# A helical minibinder against a DUF6876 domain-containing protein

The target was a DUF6876 domain-containing protein from Chryseobacterium sp., and the sequence used may represent a single domain of it.

Target sequence: MKNPGISANEFYNHLSGTEQYYTYFFGFVFTDGVKIIAEEEQCFWLIDCIVSYQLSEKFRQEEFQVWKLERVKETQFRLTATDGNNKVLATQDIPFSDFFFNEFTIWKEGNVLLLPIEH

The binder was a miniprotein of 70 residues.

Starting binder sequence: MEVTPSLIVAMALVYREEYGGDDEEAFEEFAEKALKALQKYGKLSEDEKEEIVELLSRLAGVRYRYRRRR

Predicted complex (target, then binder):
């Protein structure tokens, strides 16, 4: 049963592979899994945030990035990027979202946005 | 694909967090890079470019006026 107490990744844990890549802004592509969740949970704004950070050379140079969206309270979220080694690259406050789950993690590897389970 | 308001807001947030301030030169460089990246996904008229840059500057808190080239 759909429950905000689990992560979006856990709810969609059957999206473990991709058959194609979809072109997006700023030279990025995303997987079937990312596309499905962005459509189902109406969270392309999150993808927009992630790819917009890549306009900064600091972020573009980081081949691997872990992007984690976390609910702080009610409709308030925080988006955090790390290099996968506990180095925080960015923290972005999201003052309002109706995103259903308490947590959602997307990886950036090169120009590909993917779910951890799709790696 | 089409440029959406959420994308412009996201770009403004990135500028504010990573560059910050009211440095017109830094903003101009960022805005030109953003426009170049967006043009890969469709033609942007000079009106559309101006509209995007003006919205971006307002959201980023930078006083900047886009000048038309043609």

The site on the target combined a run of aromatic residues, Y24, F25 and F26, where a strand gives way to a loop, with a largely helical stretch bearing D48, C49, S52, Y53, L55 and F59. Strand residue Q92 lay at its edge. The starting binder covered this surface with its N-terminal loop and first two helices. Binding was never measured, and every structure and outcome described here came from a prediction model.

Each design was made from the running best and compared with it, beginning with the starting sequence. Mutations always refer to the binder, and target residues are identified as such.

## The rim of helix 2 and the middle of helix 1

The first design, K40L, was strongly disfavored by the calculation. Binder K40, in helix 2, had made no persistent contact with the target, yet with leucine there the model could no longer place the binder with confidence. No lost contact of the lysine could account for this. The result applied to leucine in this particular sequence, and the starting design remained the running best.

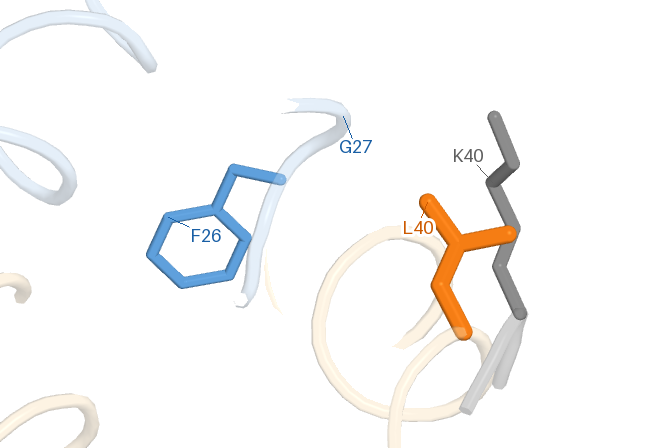
K40L, laid onto the earlier design's pose near target F26 and G27, with the old side chain in gray, the new one in orange and target residues in blue. Dashes in these pictures mark polar contacts in a single prediction; the text goes by what most predictions agree on, which may be fewer bonds.

The calculation also strongly disfavored V14Y. Binder V14, in helix 1, had rested against target S52 and Y53, whereas the tyrosine variant had no reliable bound arrangement. Valine is compact, and a plausible inference was that a phenol ring needed more room than the target's helix allowed at this point. Valine was retained.

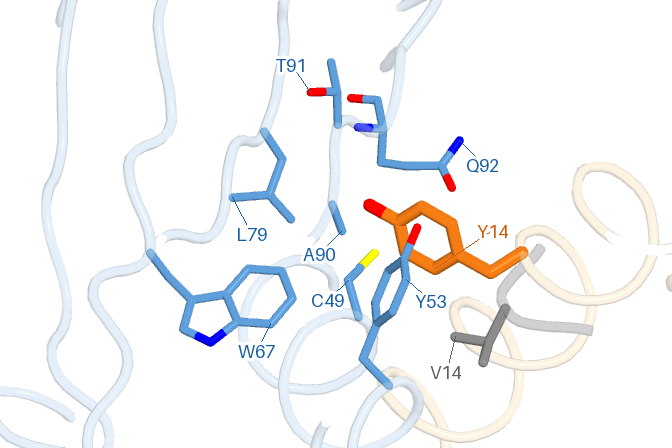
V14Y, laid onto the earlier design's pose, with target residues including C49, Y53, W67 and Q92.

V9R was strongly favored by the calculation. Neither valine nor arginine at this helix 1 position touched the target consistently. Elsewhere, binder V3 came to lie against target F25, and binder Y41 gained packing with target G27 while losing its hydrogen bond to the backbone of target F26. These shifts did not readily explain so large an effect. Arginine suits a helix better than the β-branched valine and is more at home in solvent, so it may have acted through the binder's own fold. This design became the running best.

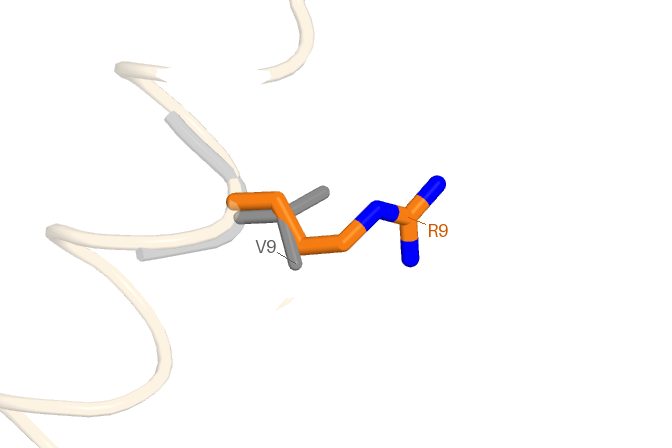
V9R, with no target residue close enough to be drawn.

## The N-terminus and the hydrophobic face of helix 1

With M1W+L13Y, the calculation showed no real preference. Binder M1, in the terminal loop, had lain across target T23, Y24 and F25. Tryptophan kept Y24 and F25, hydrogen-bonded to the backbone of T23 and reached target F30 and F44. In helix 1, tyrosine preserved the contact of L13 with target Q92 and added target Y53, although binder E18 lost its own packing against that ring. The wider aromatic contact brought no net gain, and neither mutation was kept.

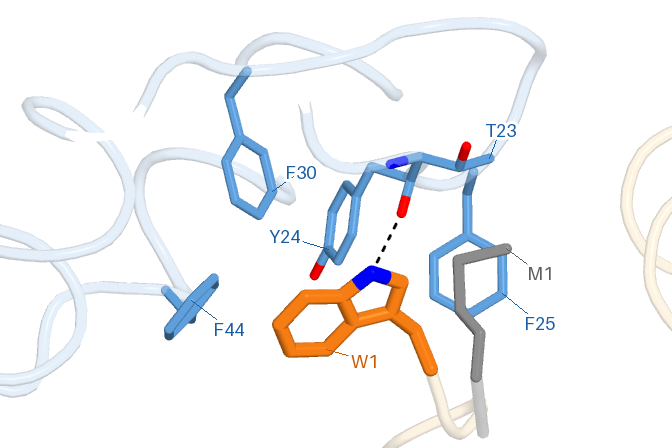
M1W beside target T23, Y24, F25, F30 and F44.

M1I+L7R was heavily disfavored, and the model found no convincing placement for the binder. Before the change, binder M1 had covered target T23, Y24 and F25, while L7 in helix 1 had packed against target F25, F26 and D48. Arginine could in principle pair with the aspartate, but it would also bring a charge into a contact dominated by phenylalanines. That made L7R the likelier cause on chemical grounds, although the two mutations were not tested separately. Both were discarded.

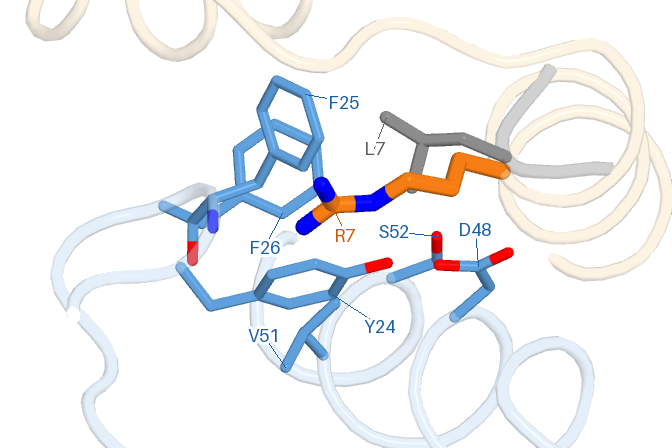
L7R, laid onto the earlier design's pose, near target residues including F25, F26 and D48.

The single mutation M11F was likewise strongly disfavored by the calculation. Binder M11, in helix 1, had bridged target F26 and L55. Phenylalanine touched both and added target S52, and binder E17 gained a contact with target Y53. However, binder L7 lost target F26, and binder Y41 lost target G27. A flexible methionine can adapt to the gap between two hydrophobic side chains, whereas a rigid ring may have disturbed the packing around it. The running best kept M11.

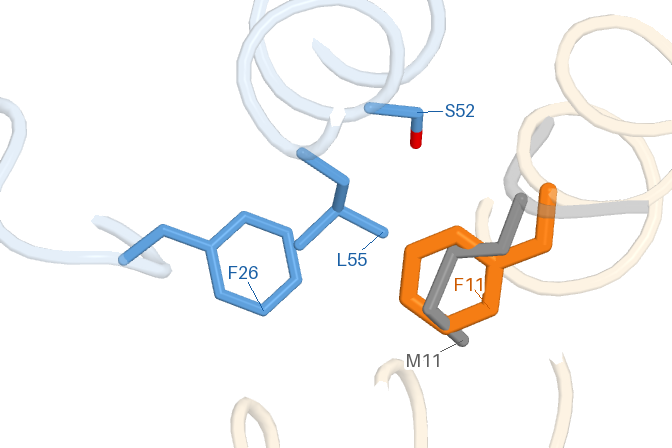
M11F among target F26, S52 and L55.

## Helix 2 against target F26 and L55

For F30H, the outcome was strongly unfavorable. Binder F30, in helix 2, had leaned on target L55, but histidine held no lasting contact with the target. The hydrogen bond from binder K33 to the backbone of L55 also disappeared. The smaller, more polar ring was presumably a poor partner for leucine, and its effect appeared to extend to the next helical turn. Phenylalanine stayed in place.

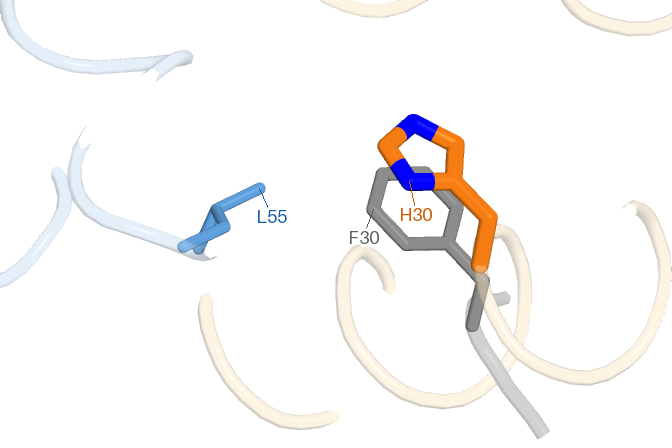
F30H next to target L55.

The calculation strongly disfavored A37V. Binder A37, further along helix 2, had touched target F26, and valine reached both F26 and L55. Binder Y41 regained its hydrogen bond to the backbone of target F26 but stopped packing against target G27. The contacts offered little explanation for the penalty. One possibility was that branching close to the backbone suited this helical position poorly. The mutation was not carried forward.

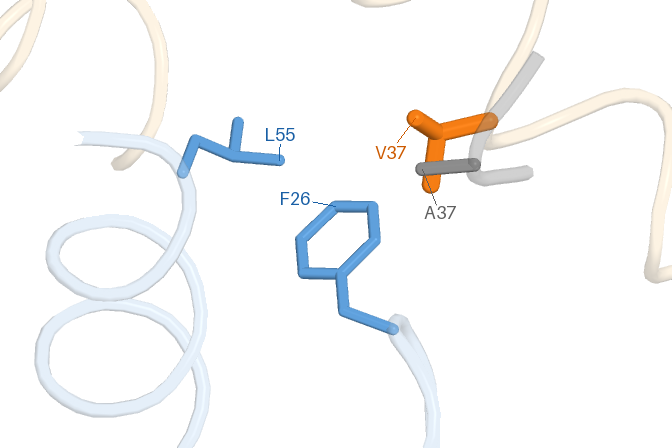
A37V with target F26 and L55.

A37E+K40L was favored by the calculation and became the running best. Where alanine had touched only target F26, glutamate packed against F26 and L55 and formed a salt bridge with target R60. Leucine at position 40 settled against F26, whereas lysine had had no regular partner. Binder K33 gained packing with target L55, and binder Y41 lost it with target G27.

Glutamate has no β-branch, and its methylene groups can lie along a hydrophobic surface while its carboxylate reaches a nearby cation, which may explain why it fitted where valine had not. K40L had been strongly disfavored alone, but in a sequence lacking both R9 and E37. Its effect therefore seemed to depend on context, and since A37E was never tested alone, the gain could be assigned only to the pair.

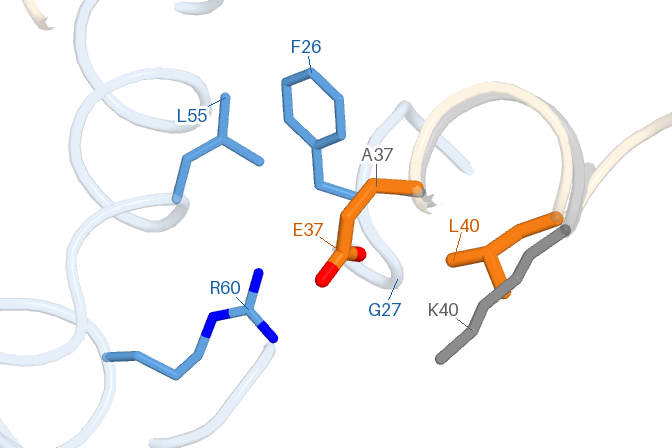
A37E+K40L with target F26, G27, L55 and R60.

## Binder side chains around target Y53

V14W was strongly disfavored by the calculation. The contacts of binder V14 with target S52 and Y53 gave way to a complex that could not be modelled with confidence, as had happened with tyrosine. Two large aromatic residues had now given the same result in different backgrounds, supporting the inference that space here was tight. Valine was again retained.

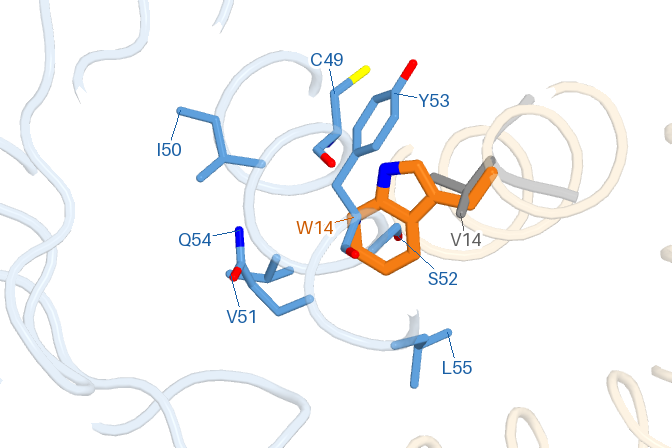
V14W, laid onto the earlier design's pose, against target residues C49 through L55.

The calculation disfavored E18F+K33R, though less severely. In the running best, binder E18 in helix 1 packed against target Y53, S56 and F59 and formed a salt bridge with target K58. Phenylalanine kept the packing but could not pair with the lysine. Binder K33 had touched target L55 and formed a salt bridge with target E57, whereas arginine did neither and lay near the like charge of target R60.

Binder F30 also lost target L55, and binder Y41 shifted from target T23 toward F26. Poorer charge complementarity was a reasonable explanation, but the share of each mutation was unresolved. Neither was adopted.

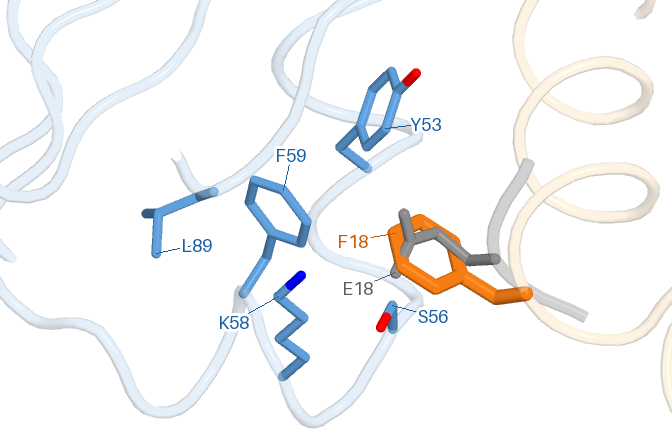
E18F with target Y53, S56, K58, F59 and L89.

E17R+Y19F was neither favored nor disfavored. In helix 1, binder E17 had rested on target Q92, while arginine lay against target Y53 and hydrogen-bonded to the backbone of target T91. Binder Y19 had only grazed target L55 and S56, and phenylalanine, lacking the hydroxyl, packed against them more fully. The pair apparently exchanged one acceptable arrangement for another, and the running best was unchanged.

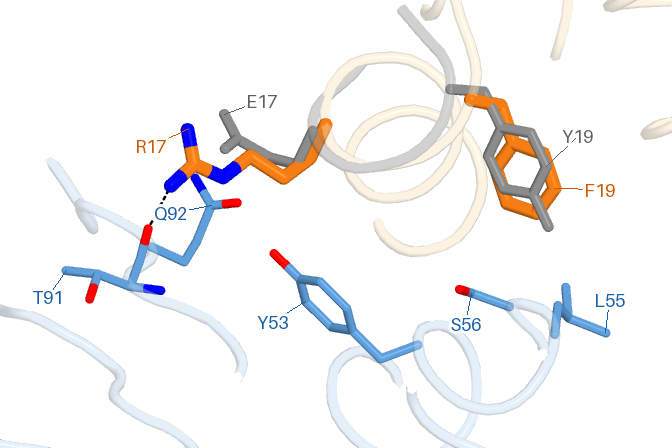
E17R+Y19F with target Y53, L55, S56, T91 and Q92.

## The terminal loop and the surroundings of target L55

M1L left the calculated outcome essentially the same. Leucine preserved the contacts of methionine with target Y24 and F25 but not with T23. Binder Y41 also left T23, gaining packing and a backbone hydrogen bond with target F26, and binder K33 lost its packing against target L55. The terminus thus seemed to accept another hydrophobic side chain over the same rings, without benefit. Methionine was kept.

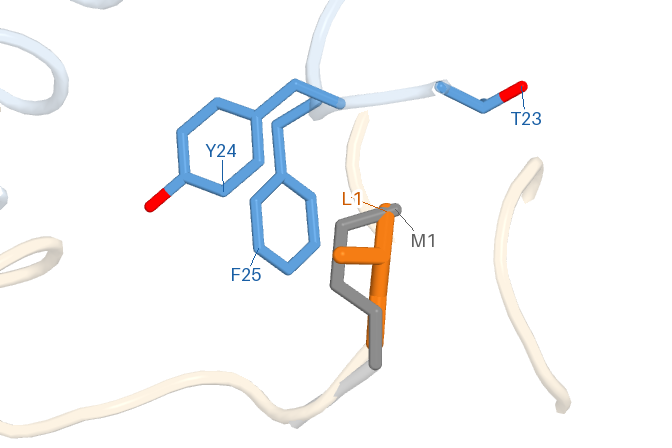
M1L beside target T23, Y24 and F25.

The calculation was indifferent to T4S. Binder T4, in the terminal loop, made only glancing contact with target D48, as did serine. The mutation preserved the hydroxyl and removed a methyl group that probably contributed little to the interface. It was not carried forward.

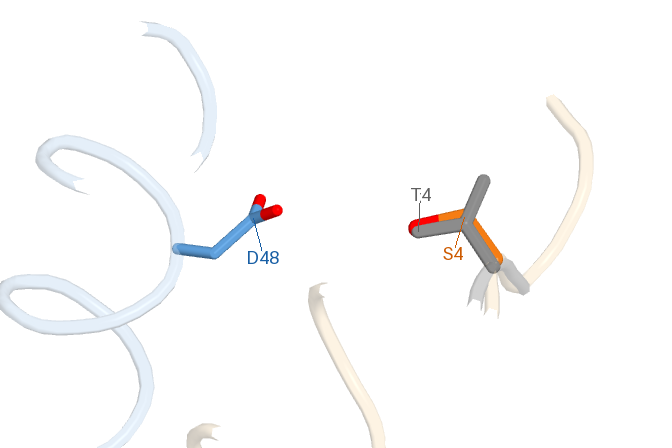
T4S near target D48.

Y19F+K33L also proved neutral. Phenylalanine again turned the marginal contact of binder Y19 with target L55 and S56 into closer packing. Leucine at position 33 scarcely reached L55, which lysine had packed against, and gave up the salt bridge with target E57. Either that bridge was dispensable or the phenylalanine offset its loss. The running best stood.

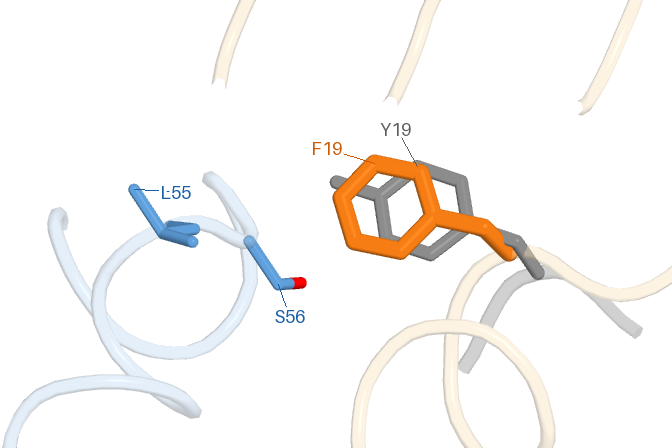
Y19F with target L55 and S56.

M1Y+M11W was disfavored by the calculation. Tyrosine at the terminus kept target Y24 and F25, lost T23 and reached target F30 and F44, much as tryptophan had in an earlier, neutral design. Tryptophan at position 11 touched target F26 and L55, like the methionine it replaced, but binder L7 lost F26 and binder Y41 lost target T23. The same loss at L7 had accompanied M11F, pointing to crowding at position 11, although a contribution from M1Y could not be excluded. Neither mutation was retained.

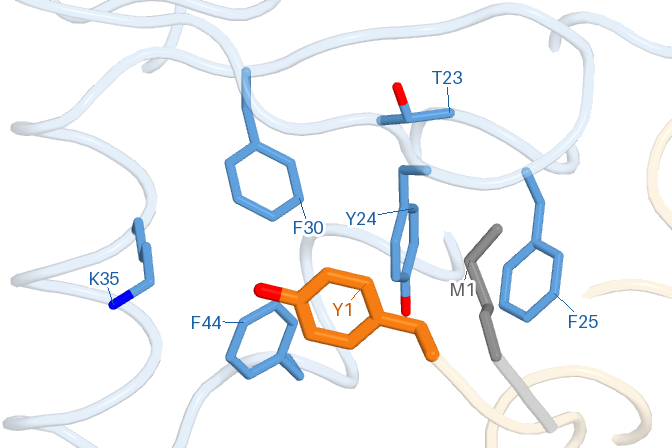
M1Y with target T23, Y24, F25, F30, K35 and F44.

## The interface as a whole

The best design overall carried V9R+A37E+K40L. It was strongly favored by the calculation over the starting design, and its interface was predicted with confidence.

Final binder sequence: MEVTPSLIRAMALVYREEYGGDDEEAFEEFAEKALKELQLYGKLSEDEKEEIVELLSRLAGVRYRYRRRR

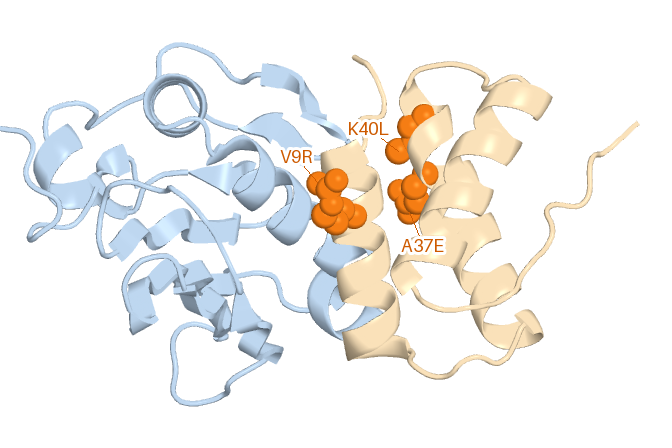
The final complex, with the target in pale blue, the binder in pale orange and the side chains that differ from the start as orange spheres.

The predictions favored a binder that covered target F25, F26 and L55 with closely fitted hydrophobic side chains. Binder L7, M11, F30 and L38 supplied much of this surface, with M1, V3 and Y41 along the target's strand. On the target's helix, binder S6 hydrogen-bonded to D48, A10 lay against D48 and C49, and V14 met S52 and Y53. Position 14 appeared to need a compact side chain, position 11 a flexible hydrophobic one and position 30 a nonpolar one such as phenylalanine.

Around this core, the calculation favored arginine at position 9, away from the target, and the combination of E37 and L40 beside target F26, with E37 reaching target R60. Binder E18 and K33 complemented target K58 and E57, although the K33 bridge could be lost without a net penalty. Positions 1, 4, 13, 17 and 19 accepted some substitutions, alone or in pairs, without gain. The predictions argued against aromatic residues at 11 and 14, histidine at 30, valine at 37, K40L on its own and, less certainly, arginine at 7 and the pairing of F18 with R33.